Shaping a nanobody against a sigma factor domain

A tyrosine, the only aromatic residue in the site, lies among leucines, alanines and charged side chains on a mostly helical surface. The target is an RNA polymerase sigma factor 70 region 4 type 2 domain-containing protein. All structures and binding outcomes here are computed, not measured.

Target: MVLALTVAEGLERLPKAQRQALVLRYYADLSVPTIARLLDVPEGTVKSRIHGAVATLRRELRDIRGTEA

Starting nanobody: QVQLVESGGGLVQPGGSLRLSCAASGFTFSDYIMGWFRQDPGKEREFVAALNGSDGHTAYADSVKGRFTISRDNAKNTLYLQMNNPKPEDTAVYYCARIVEPRVDGRIVPRTYWGQGTQVTVSS

The predicted pose of the binder on its target:
């Protein structure tokens, strides 16, 4: 059985708060200060959510591209 | 099924005011973050203002802060942009947007839904 992870599947595995921050940043192209105001959290929290989300996706996308095969 | 219809654009004089409306159908505002963006021909779309439908928090681009106000009427499922003291630099096509949660039918389909746009022209 081949386990293939797409960007969409990677997004689904993220905690909701991380996914929301990532989507606002990269799909809606909002700045970190803007996201912080919209979500009512400190900017550091937005940055940490995005960092965690990106790190997870980078690891999972490496798996998908077969660099481990 | 999701529709966003902007209206209220037109010609406005500097120092005047204009209110844009965005009537939404096919979804409920309180579940989403809604926004206004604008675009000149040949340029990338620029963020103007956003509103978190669940709790009412707002954010604005620095260029419009203190002059524009985003608001909503949940009963009418309508988003507004009140444009006070507009400047010639505010001339653009204004788009209403729903920022999509990245999930459709158990899959992530990340995209922003856009209206058709409404032209705002601030006279020189």
């Amino acid at each position: 059985m081949v386990l293939a992870l797409t960007v969409a599947e990677g997004l689904e595995r993220l905690p909701k708060a991380q996914r929301q921050a990532l989507v606002l940043r990269y799909y809606a192209d909002l700045s970190v200060p803007t996201i912080a105001r919209l979500l009512d959290v400190p900017e550091g929290t937005v940055k940490s959510r995005i960092h965690g989300a990106v790190a997870t996706l980078r690891r999972e996308l490496r798996d998908i591209r077969g660099t481990e095969a | 099924q999701v529709q966003l219809v902007e209206s209220g654009g037109g010609l406005v004089q500097p120092g005047g005011s204009l209110r844009l409306s965005c009537a939404a159908s096919g979804f409920t505002f309180s579940d989403y973050i809604m926004g206004w963006f604008r675009q000149d021909p040949g340029k990338e779309r620029e963020f103007v203002a956003a509103l978190n439908g669940s709790d009412g928090h707002t954010a604005y681009a620095d260029s419009v802060k203190g002059r524009f106000t985003i608001s909503r009427d949940n009963a009418k499922n309508t988003l507004y942009l009140q444009m006070n003291n507009p400047k010639p630099e505010d001339t653009a096509v204004y788009y209403c947007a729903r920022i999509v949660e990245p999930r459709v039918d158990g899959r992530i389909v990340p995209r922003t839904y856009w209206g058709q746009g409404t032209q705002v022209t601030v006279s020189s």

Numbering runs sequentially along each chain, not by an antibody scheme. Every replacement is in the nanobody, and each trial modifies the parent, the best design so far.

Problem 1. I33 packs against target L24 and L38, N52 hydrogen-bonds to the target L38 backbone, R103 grazes target E12, and I108 meets target A8 and E12. What do I33→A, N52→K, R103→P and I108→V do?

Solution. Predicted affinity is far lower, with no reliable pose. Shortening both isoleucines may remove useful packing.

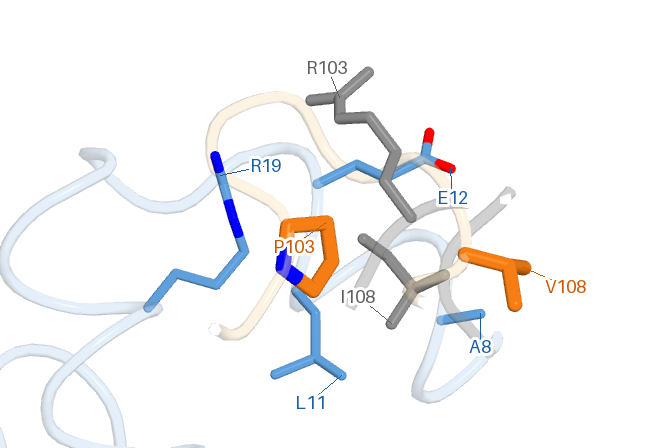
I108→V and R103→P laid onto the parent's pose near target A8, E12 and R19, with old side chains gray, new ones orange and target residues blue. In every panel, a dashed line is a polar contact in that particular model; the text counts only contacts that most of the models share.

Problem 2. G106 barely reaches target E12, and P110 rests on target Y27. What follows from G106→H and P110→W?

Solution. Predicted affinity is about unchanged, so the parent stays. H106 makes no steady contact, while W110 spreads over target A8, L11, V23 and Y27. E101 loses its hydrogen bond to target Q20 and P102 its packing on target R19, perhaps cancelling the gain.

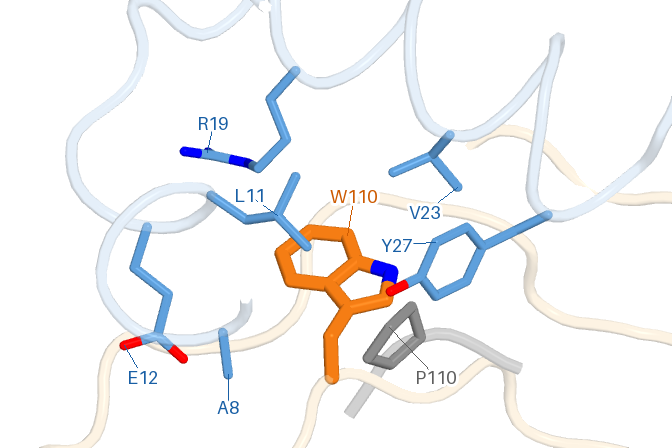
P110→W with target A8, L11, V23 and Y27.

Problem 3. L51 grazes target L38, I99 packs against target L24 and A28, I108 against target A8 and E12, and P110 against target Y27. How do L51→R, I99→V, I108→R and P110→K fare?

Solution. They are predicted to destabilize the complex, and the pose is uncertain. New positive charges may suit these largely nonpolar contacts poorly.

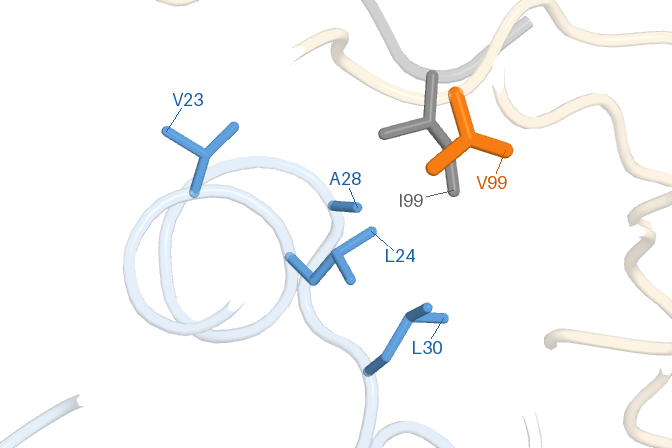
I99→V with target V23, L24, A28 and L30.

Problem 4. A50 packs on target L38, which L51 grazes and N52 hydrogen-bonds to, while P102 meets target R19 and V23. What about A50→E, L51→P, N52→F and P102→T?

Solution. Predicted affinity falls sharply, and no dependable pose emerges. Glutamate may be costly to bury against leucine, and phenylalanine cannot make asparagine's side-chain hydrogen bond.

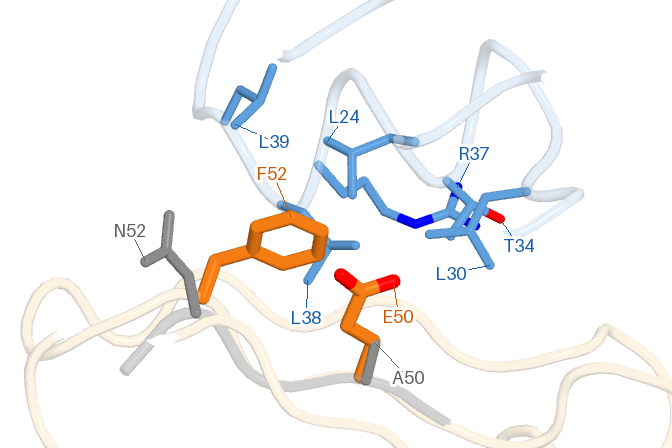
N52→F and A50→E laid onto the parent's pose near target T34, L38 and L39.

Problem 5. N52 bonds to the target L38 backbone, I99 contacts target L24 and A28, G106 grazes target E12, and I108 contacts target A8 and E12. What happens with N52→Y, I99→L, G106→Y and I108→V?

Solution. Predicted affinity is lower, with the binding mode unresolved. The tyrosines may crowd the loops, though even conservative aliphatic swaps could alter the fit.

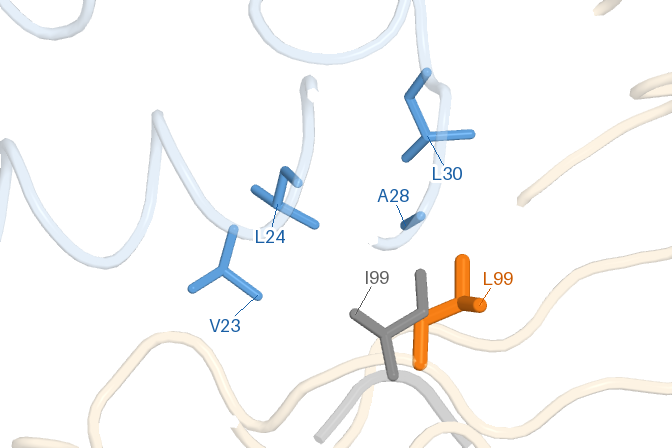
I99→L with target V23, L24 and A28.

Problem 6. A59 packs on target T34 and L38, E101 hydrogen-bonds to target Q20, R103 grazes target E12, and P110 meets target Y27. What comes of A59→N, E101→Y, R103→Y and P110→F?

Solution. The set is predicted to destabilize the complex greatly. No trustworthy pose shows why, but so many rings may overload CDR3.

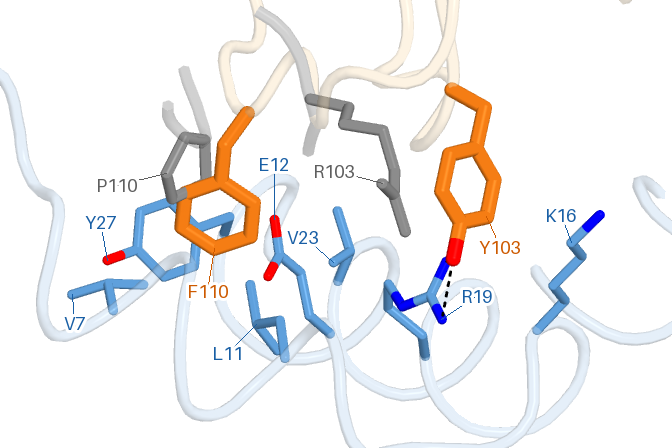
P110→F and R103→Y with target L11, E12, R19 and Y27.

Problem 7. D31 has no steady contact, L51 grazes target L38, P102 packs on target R19 and V23, and T112 brushes target Y27 and A28. What do D31→N, L51→N, P102→I and T112→I do?

Solution. They are predicted to stabilize the complex, and all enter the parent. I112 packs on target A28, N51 still grazes target L38, and N31 and I102 make no steady contact. N52 adds packing on target L38. E101 trades target Q20 for a salt bridge with target R19, and I108 moves from target A8 to R19. Better nonpolar packing plausibly helps, though no replacement is isolated.

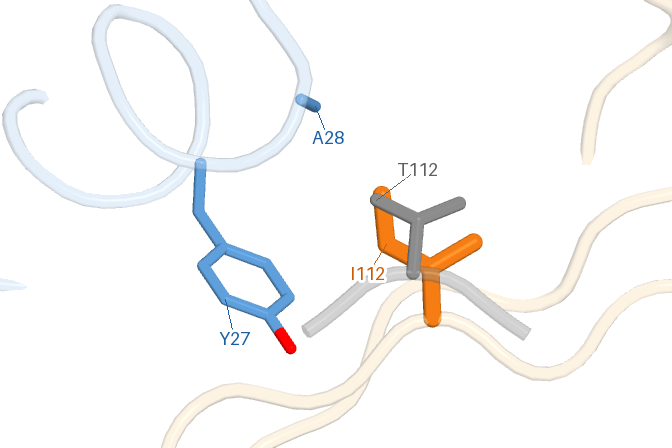
T112→I with target Y27 and A28.

Problem 8. E101 pairs with target R19, and R107 lies against target E9. What is the effect of E101→P and R107→Y?

Solution. Predicted affinity is much lower, with no convincing pose. Proline's restricted backbone or tyrosine's bulk may distort CDR3.

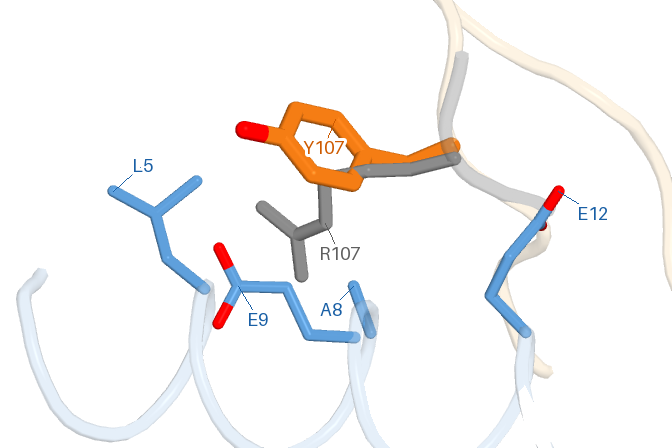
R107→Y with target L5, A8, E9 and E12.

Problem 9. N51 grazes target L38, N52 packs and hydrogen-bonds there, H57 does both with target D40, and G106 brushes target E12. How do N51→L, N52→S, H57→S and G106→D fare?

Solution. Predicted affinity drops steeply, and the nanobody cannot be placed reliably. Serines may be too short for those bonds, and aspartate may repel target E12.

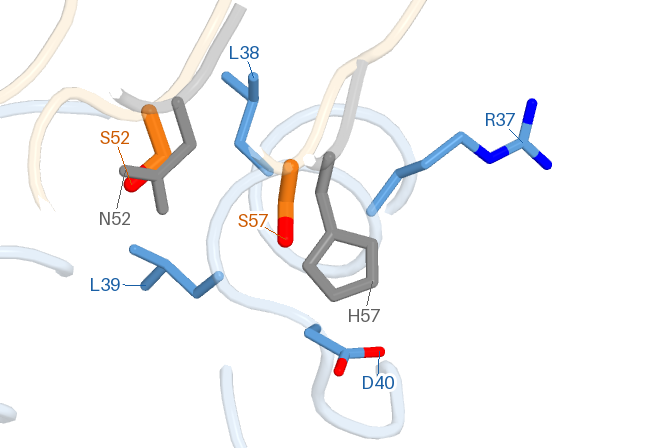
H57→S and N52→S with target L38, L39 and D40.

Problem 10. I99 packs on target L24 and A28, and I112 on target A28. What do I99→F and I112→W do?

Solution. They are predicted to destabilize the complex severely. Both keep their contacts and F99 adds target V23, but framework F37 loses target L30. The larger rings may prop the surfaces apart.

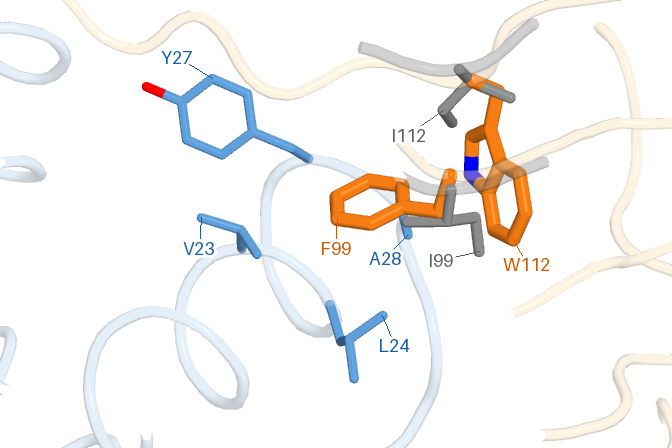
I99→F and I112→W with target V23, L24, Y27 and A28.

Problem 11. N51 grazes target L38, H57 bonds to target D40, E101 pairs with target R19, and P110 now covers target L11, V23 and Y27. What follows from N51→L, H57→R, E101→D and P110→V?

Solution. Predicted affinity is lower. The pose shifts: R57 forms a salt bridge with target D40 and D101 a backbone hydrogen bond with target Q20, but V110 keeps only target L11. I99 leaves target A28, and N52 stops packing on target L38. Lost packing seems to outweigh the polar gains.

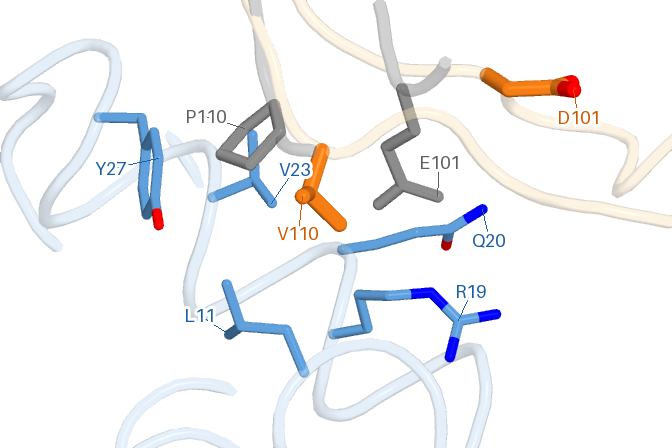
P110→V and E101→D with target L11, R19, Q20, V23 and Y27.

Problem 12. H57 hydrogen-bonds to target D40, and I108 packs on target E12 and R19. What about H57→K and I108→F?

Solution. Predicted affinity is far lower. K57 touches target D40 without that bond, and F108 retains only target R19. The nanobody's D55 also nears target D40, probably adding repulsion.

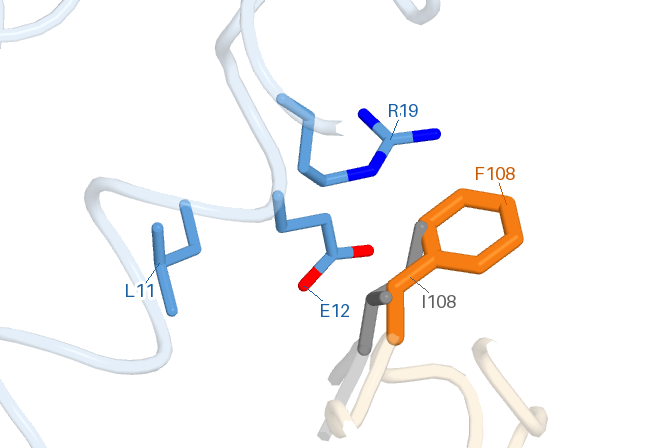
I108→F with target L11, E12 and R19.

Problem 13. I33 packs on target L24 and L38, H57 bonds to target D40, G106 grazes target E12, and R111 has no steady contact. What do I33→E, H57→D, G106→N and R111→Y do?

Solution. They are predicted to destabilize the complex strongly, leaving the pose in doubt. Acids facing leucines and an aspartate are likely mismatches.

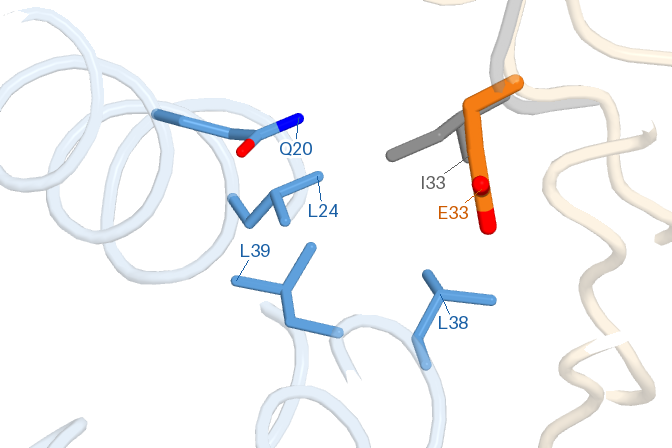
I33→E laid onto the parent's pose near target L24, L38 and L39.

Problem 14. F29 has no steady contact, and R107 lies against target E9. What happens with F29→S and R107→G?

Solution. Predicted affinity is higher, and both are kept. S29 stays out of contact, while G107 brushes target A8, E9 and E12. R103 gains a salt bridge with target E12, I108 a backbone-to-backbone hydrogen bond with target A8, and A59 packing on target R37. Glycine may let the loop settle against the helix, though S29 could contribute.

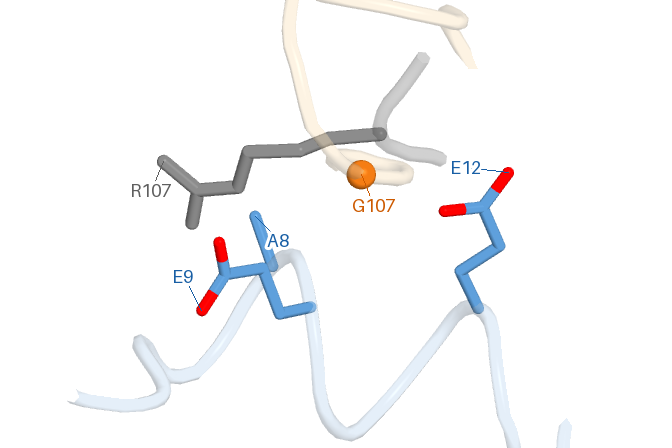
R107→G with target A8, E9 and E12.

Problem 15. Y32 has no steady contact, and E101 pairs with target R19. How do Y32→R and E101→T fare?

Solution. The pair is predicted to stabilize the complex and joins the parent. R32 makes no steady contact, T101 only grazes target R19 and V23, and A59 shifts from target R37 to T34. The salt bridge appears dispensable, but these contacts do not explain the gain.

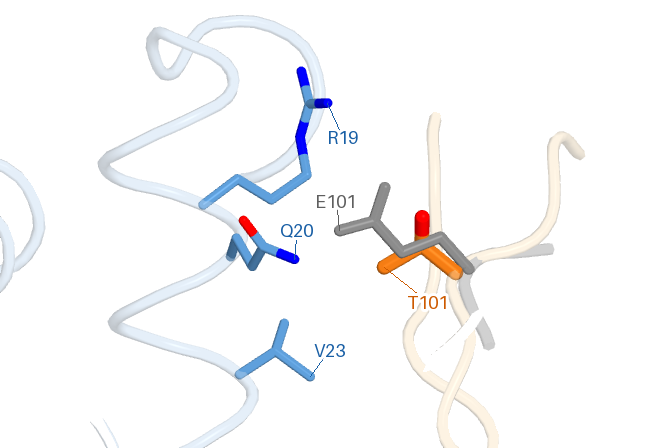
E101→T with target R19, Q20 and V23.

Problem 16. G107 brushes target A8, E9 and E12, and P110 packs on target V23 and Y27. What comes of G107→A and P110→L?

Solution. Predicted affinity is much lower, with no credible pose. The loop's shape may depend on glycine's freedom, proline's rigidity or both.

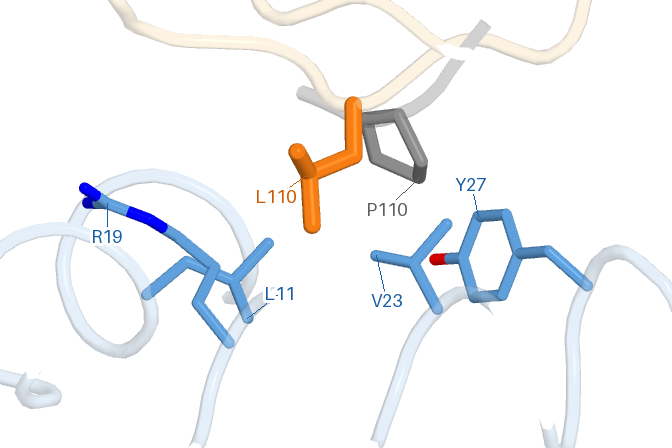
P110→L with target L11, R19, V23 and Y27.

The best design comes from trial 15 and carries F29→S, D31→N, Y32→R, L51→N, E101→T, P102→I, R107→G and T112→I. Its predicted affinity is far higher than the start's, and its interface is modelled with confidence.

Final nanobody: QVQLVESGGGLVQPGGSLRLSCAASGFTSSNRIMGWFRQDPGKEREFVAANNGSDGHTAYADSVKGRFTISRDNAKNTLYLQMNNPKPEDTAVYYCARIVTIRVDGGIVPRIYWGQGTQVTVSS

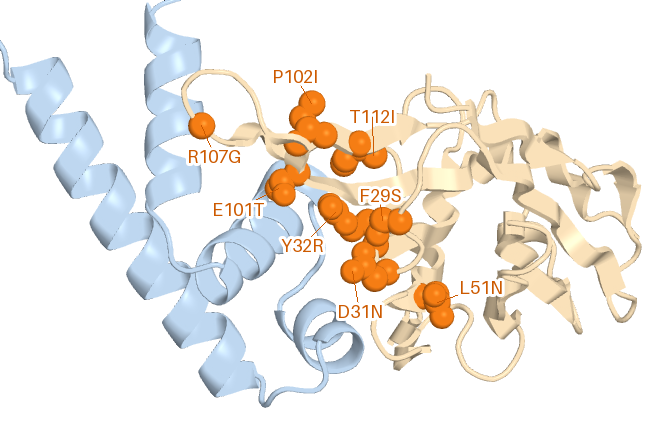
The final complex, with the target pale blue, the nanobody pale orange and side chains that differ from the start as orange spheres.

The predictions favor moderately sized nonpolar side chains over target V23, L24, Y27 and A28, supplied by I33, I99, P110 and I112. Framework F37 and F47 cover target L30, and small A50 and A59 fit against target L38. Polar anchors lie around this patch: N52 to the target L38 backbone, H57 to target D40, and R103 to target E12. Glycine at 107 accompanies backbone bonds from G106 and I108 to target E9 and A8.

Because replacements always come in groups, the cautions are inferences. The predictions favor avoiding charges against the target's leucines, acids near target D40, and aromatic rings at nanobody positions 99, 108 and 112, as well as any new contact that costs existing packing.